Client: Which surface of the target does this binder cover?

Consultant: The target is steroid Delta-isomerase from Methylothermaceae. The 65-residue minibinder lies across two of its helices and reaches the neighboring loops and strands. All structures and outcomes here are computed predictions, with no assay behind them.

Client: Here is the target: MTLTPETATAFAHDWIAAWNARDLVRILGHYAEDVHVTSPIAARLTGRADVHGKPALAAYFREGLARYPNLHFRLEHVFLGDASLVLGYANQDGAHAAEFMRLDERGQVVRMIAHYAAA

And the starting binder: NDGDPFEDLVNGKASPETIAHLRRVAKENHEKIGLTKEEIDALTDKELKDLMLDFTFKDWMSGNR

The predicted pose of the binder on its target:
């Protein structure tokens, strides 16, 4: 699958919509079974911040949804790269985040690196 | 070590070794967490895991200040 501005934008909107619907199955449908996710905030507190595979990612996302029932994301920017994109968005409290995502041939995320605004 | 402390935490399968590690890290960062080292030592294993997991979500899902 070729990543275009149109398909990247559609992907980004669907990812945001899935989170806002709190639909874990729909959220996880964006990710490959062997996905690798890194969170730099978790690394500061736990020493290592990598999640491997969809089952572990599902457990992590489920905890986040349960803890933040008022969670709402607003898409701000989509940056297109080589087989990759970056989603820029804000949460309900105005905190900004960005997700680097490398996609496979099927358009599913195989690598995600979370970014947060520098204070 | 045969596991990632963060991945173990997420899966709810933290060994006594992982719990001890998380308590040490929490105490080293107690000012950022907003608890004294004494308060952190008083946390149950479940409370400690919950605290540390919540801090991994904070900048993403709340208005971190």

Does the M61W variant, in binder helix 4, gain or lose affinity?

Consultant: It gains predicted affinity and becomes the working design. Like methionine, tryptophan rests against target Trp19, Gly64, Tyr68 and Leu71, but it also reaches Ile41 and hydrogen-bonds to Tyr116. Its backbone bond moves from target Gln92 to Asn91. The larger ring may fill this hydrophobic pocket better, though the whole binder also shifts.

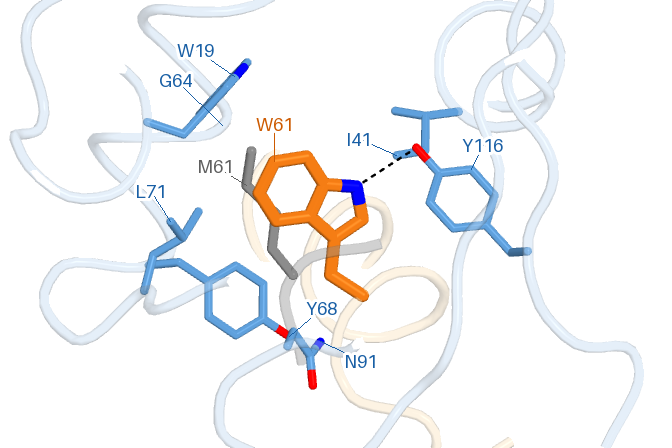
M61W, with the old side chain gray, the new one orange and target residues blue, including Trp19, Tyr68 and Tyr116. In every panel, a dashed line is a polar contact in that particular model; the text counts only contacts that most of the models share.

Client: If W60Y is made next door, does binding suffer?

Consultant: No, modelled binding improves, and the mutation is kept. Tyrosine retains tryptophan's contacts with target Pro40, Ile41 and Tyr116, and adds packing and a hydrogen bond to Arg44. A ring with a polar tip seems suited to this partly charged spot.

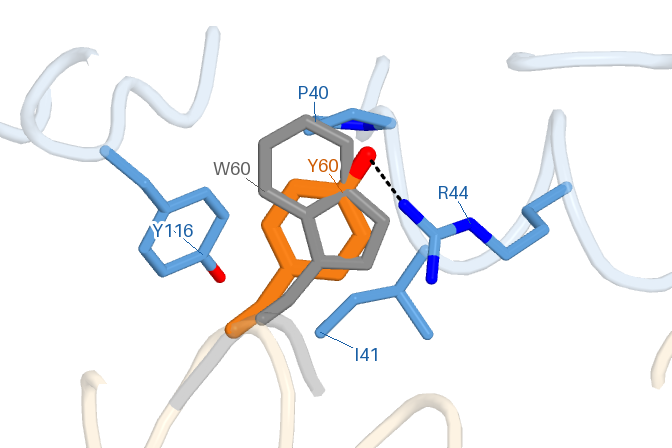
W60Y with target Pro40, Ile41, Arg44 and Tyr116.

Client: Is F6H, in helix 1, going to bind worse?

Consultant: Yes, far worse in the prediction. Phenylalanine touches target Leu45, Thr46, Ala59, Tyr60 and Glu63. Histidine keeps only Thr46 of these, while hydrogen-bonding to it and to the backbones of Ala42 and Arg48. Those bonds apparently cannot replace the hydrophobic packing.

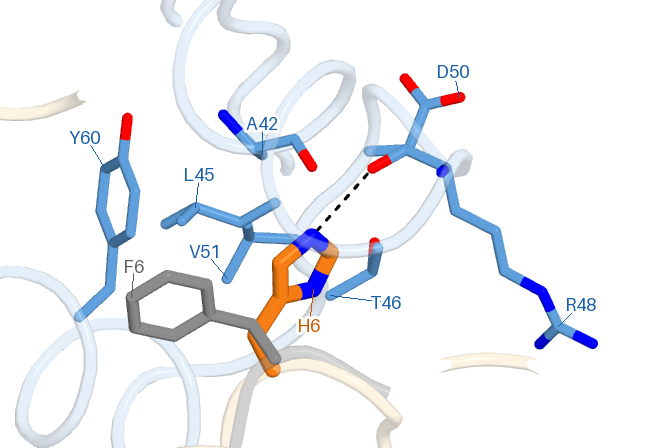
F6H with target Ala42, Leu45, Thr46, Arg48 and Tyr60.

Client: Does F57E, in helix 4, enhance affinity over the working design?

Consultant: No, predicted affinity is greatly diminished. The ring spans target Ile41, Tyr60, Glu63, Gly64 and Arg67, whereas glutamate meets only Ile41 and Arg67. Binder Trp61 also loses several contacts. A flexible acid probably covers this broad patch poorly.

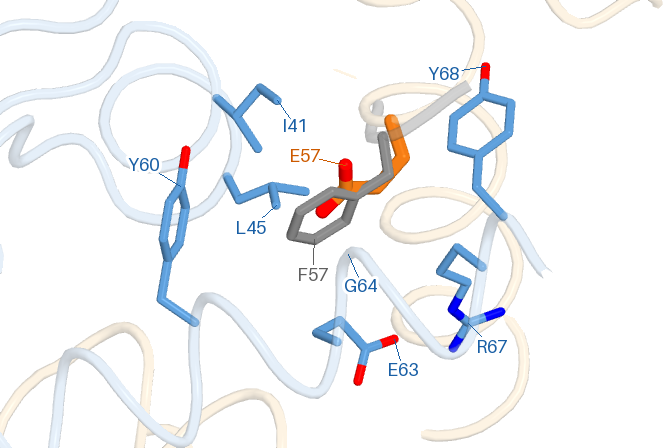
F57E with target Ile41, Tyr60, Glu63 and Arg67.

Client: Tell me whether D59K, on the same helix, gains or loses affinity.

Consultant: It loses heavily in computed affinity. Aspartate forms a salt bridge with target Arg44, while lysine finds no lasting partner. The reversal removes an attraction and may introduce repulsion.

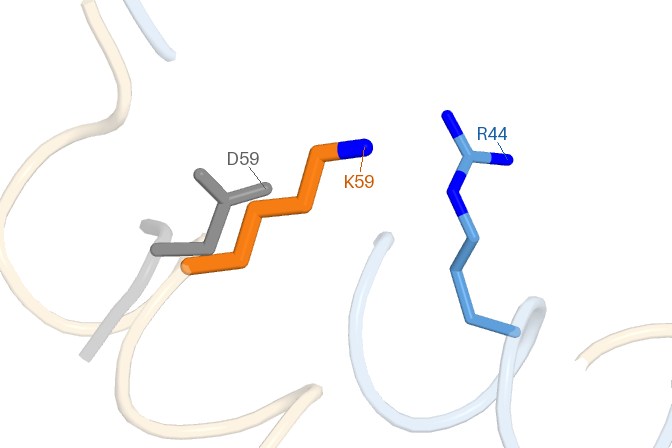
D59K with target Arg44.

Client: Would binding suffer with L53D, earlier in that helix?

Consultant: Yes, it is expected to suffer badly. Leucine lies against target Leu45 and Arg67. The variant cannot be placed reliably, so there are no new contacts to interpret, but a charge beside Leu45 is plausibly costly.

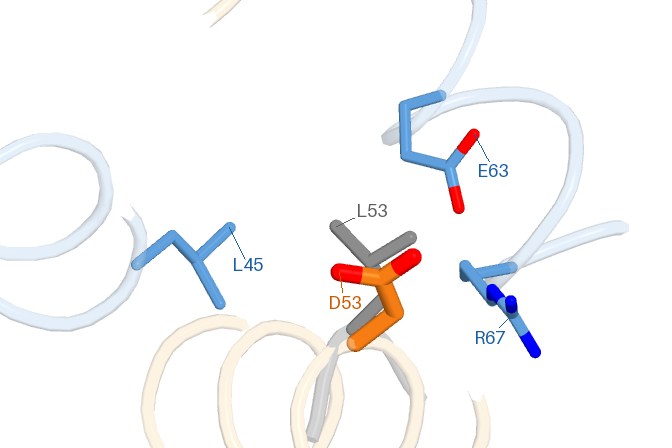
L53D with target Leu45, Glu63 and Arg67.

Client: Is R65F, at the binder's tail, going to bind worse?

Consultant: Yes, predicted binding is worse. Arginine hydrogen-bonds to the backbone of target Ala117. Phenylalanine instead settles among target Trp19, Phe61, Gly64 and Phe73, with a backbone bond to Tyr89. That looks favorable, so the explanation is unclear, although binder Asp50 loses its salt bridge to target Arg67.

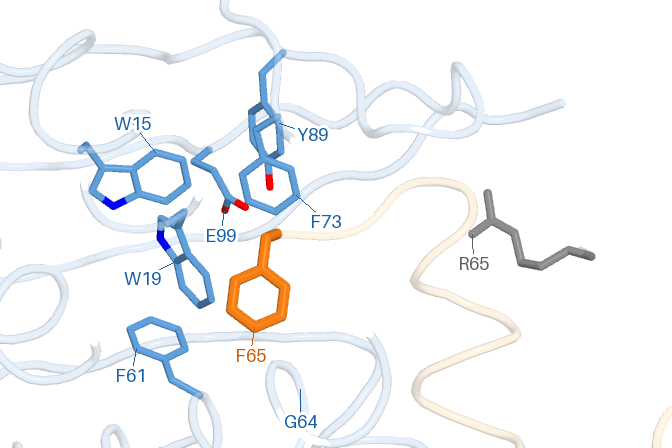
R65F, with the old binder overlaid on the new pose, beside target Trp19, Phe61, Phe73 and Tyr89.

Client: Do T18H in helix 2 and T56L in helix 4 together enhance affinity?

Consultant: No, modelled affinity falls sharply. Binder Thr18 only grazes target Leu45 and Thr46, while histidine bonds to the former's backbone and leans on the latter. At binder position 56, leucine keeps target Arg44 and Leu45 but loses Ile41. Neither mutation can be blamed alone.

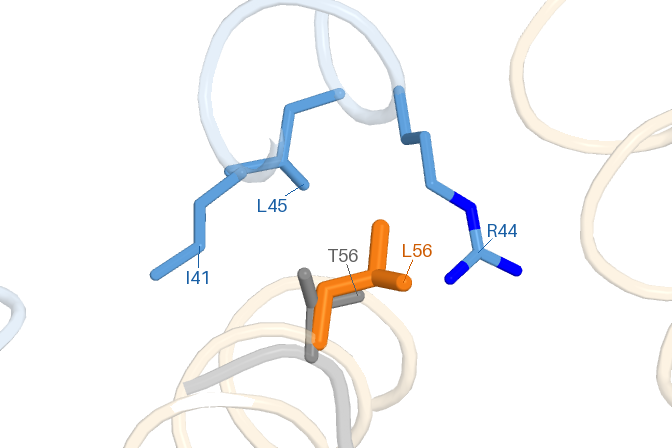
T56L with target Ile41, Arg44 and Leu45.

Client: Does F57N gain or lose affinity?

Consultant: It is predicted to lose a great deal. Asparagine trades all the ring's contacts for packing and a backbone bond with target Tyr68, and binder Trp61 loses its bond to target Tyr116. As with glutamate, the missing nonpolar surface is the likely cause.

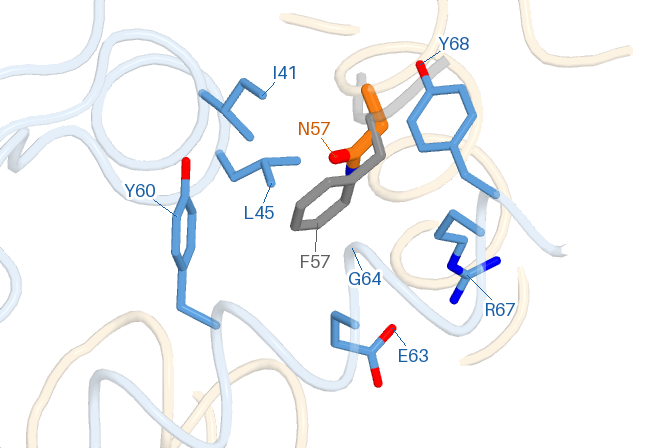
F57N with target Ile41, Tyr60, Arg67 and Tyr68.

Client: If N29Y is made in helix 2, does binding suffer?

Consultant: No, computed binding improves, and this becomes the working design. Asparagine has no stable contact, whereas tyrosine reaches target Arg44. Its ring probably offers a surface for the long arginine side chain to lie against.

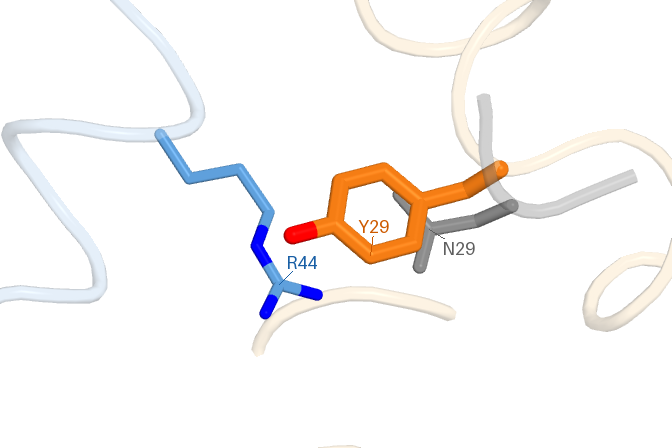
N29Y with target Arg44.

Client: Will S62T, at the end of helix 4, bind worse?

Consultant: No, about equally by prediction, so serine stays. A backbone hydrogen bond to target Tyr68 gives way to packing against the same residue, apparently an even trade.

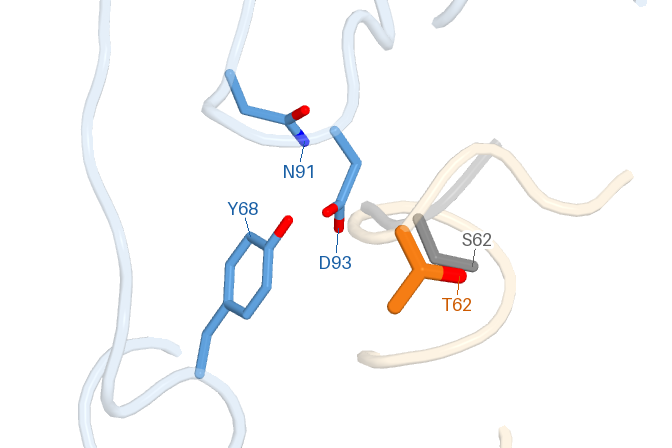
S62T with target Tyr68, Asn91 and Asp93.

Client: Does V10Y, in helix 1, show enhanced affinity?

Consultant: No, expected affinity is much diminished. Valine touches target Glu63, and tyrosine adds Ala59 and Arg62. However, binder Phe6 loses target Glu63, and binder Arg65 loses its bond to target Ala117. The extra bulk may disturb how the binder sits.

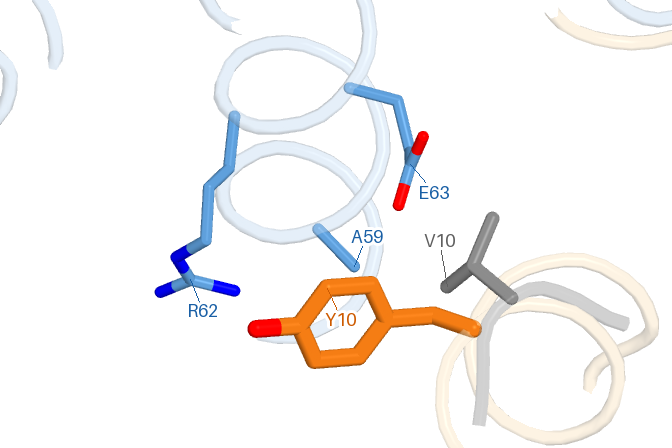
V10Y with target Ala59, Arg62 and Glu63.

Client: Tell me whether D50F with F57L, both in helix 4, gains or loses affinity.

Consultant: The pair brings a large predicted loss. Beforehand, binder Asp50 just brushes target Arg67, while binder Phe57 spans both target helices. No trustworthy arrangement emerges for the variant. Losing that ring may matter again, but the two effects cannot be separated.

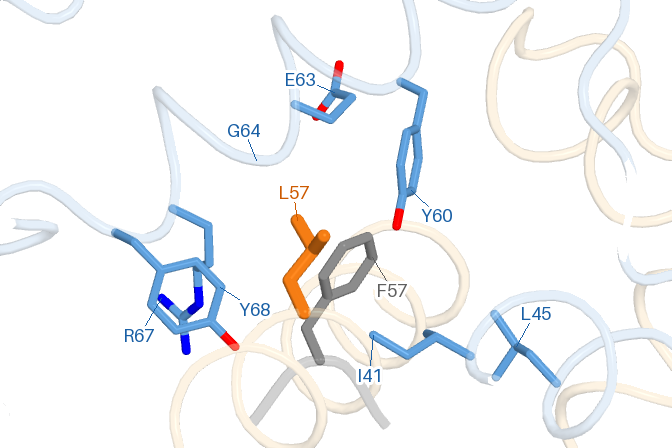
F57L with target Ile41, Tyr60, Glu63 and Arg67.

Client: Would binding suffer with D4V in the opening loop plus H21E in helix 2?

Consultant: Yes, modelled binding suffers. Valine keeps aspartate's contact with target Ala56 but loses the bond to the His52 backbone. Binder His21 bonds to the backbones of target Arg44 and Gly47, whereas glutamate holds nothing steadily. Either loss could be responsible.

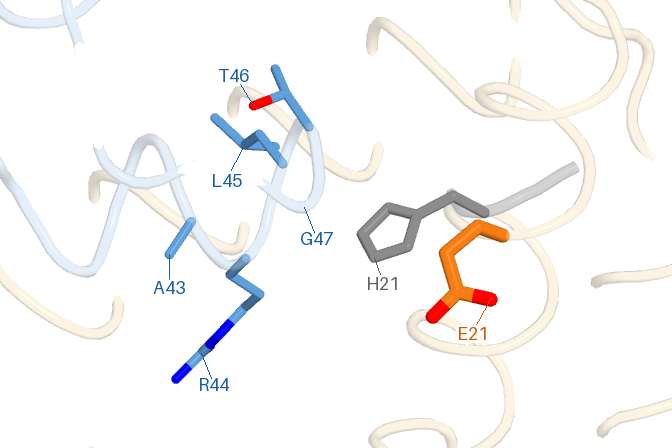
H21E with target Arg44, Thr46 and Gly47.

Client: Is Y29E going to bind worse?

Consultant: Yes, worse as computed. Glutamate still lies against target Arg44 and even adds a salt bridge, but binder Tyr60 loses its hydrogen bond to that arginine. With binder Asp59 already supplying a charge, a ring may be more useful than another acid.

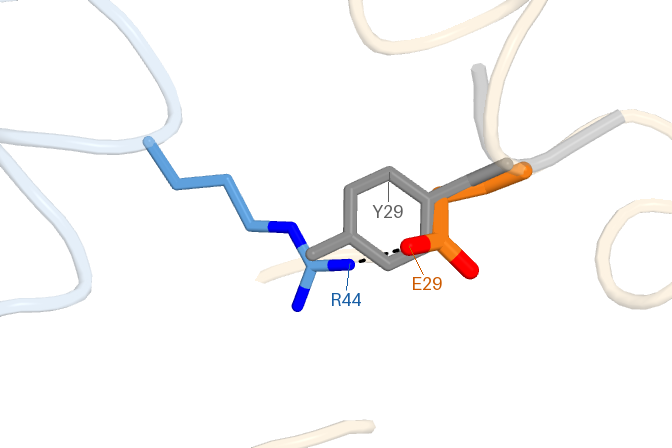
Y29E with target Arg44.

Client: Does T56F enhance affinity over the working design?

Consultant: No, predicted affinity drops steeply. Threonine nestles among target Ile41, Arg44 and Leu45. Phenylalanine loses Ile41, and binder Val25 parts from target Arg44, just as in the variant containing T56L. The space seems to suit a small residue.

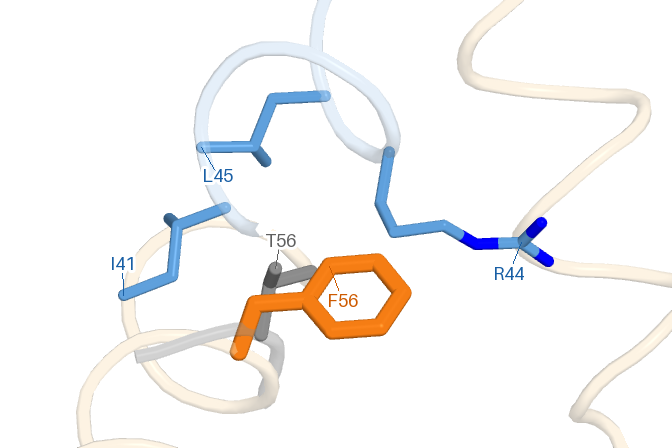
T56F with target Ile41, Arg44 and Leu45.

Client: Does L53F with W61M gain or lose affinity?

Consultant: It gains predicted affinity, and both mutations are kept. Phenylalanine retains leucine's contact with target Leu45 and adds Glu63. The restored methionine keeps only target Tyr68 and the backbone bond to Asn91, giving up the rest of tryptophan's pocket. Binder Leu9 and Val10 newly touch target Leu45 and Ala59, respectively. Better packing along the helices may offset the emptier pocket, but neither mutation earns the credit alone.

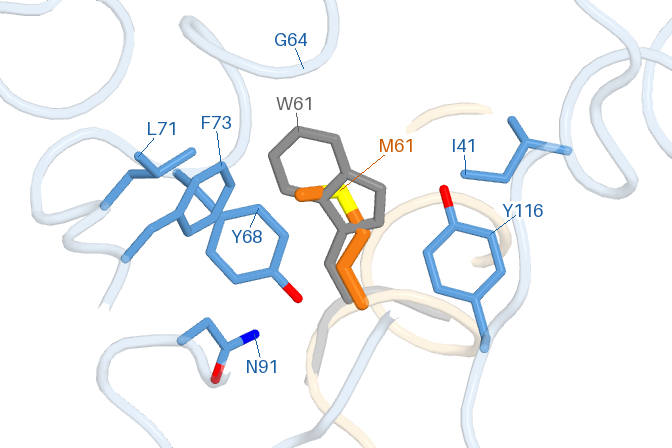
W61M with target Ile41, Tyr68, Asn91 and Tyr116.

Client: Which design is best overall?

Consultant: That last variant, which is predicted to bind far better than the start, with a confidently modelled interface. It carries N29Y, L53F and W60Y, with position 61 back to methionine.

Its sequence is: NDGDPFEDLVNGKASPETIAHLRRVAKEYHEKIGLTKEEIDALTDKELKDLMFDFTFKDYMSGNR

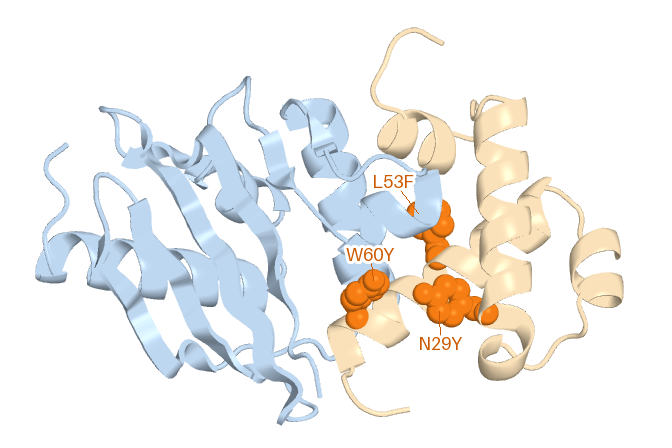
The final complex, with the target pale blue, the binder pale orange and side chains that differ from the start as orange spheres.

Client: So what does this target want from a binder?

Consultant: The predictions favor hydrophobic cover over target Ile41, Leu45 and Tyr60, supplied by phenylalanines at binder positions 6 and 57 and a nonpolar residue at 53. Around target Arg44, they favor binder Asp59 and tyrosines at 29 and 60. Binder positions 10 and 56 appear best kept small, and Asp4 and His21 are worth retaining together for their bonds to the target's backbone. At binder position 61, tryptophan helps in the starting design, while methionine serves alongside Phe53.

They disfavor polar replacements at binder positions 6, 53 and 57, a positive charge at 59, glutamate in place of Tyr29, and aromatic rings at 10, 56 or 65. A new contact is no assurance of better predicted binding when existing ones are lost with it.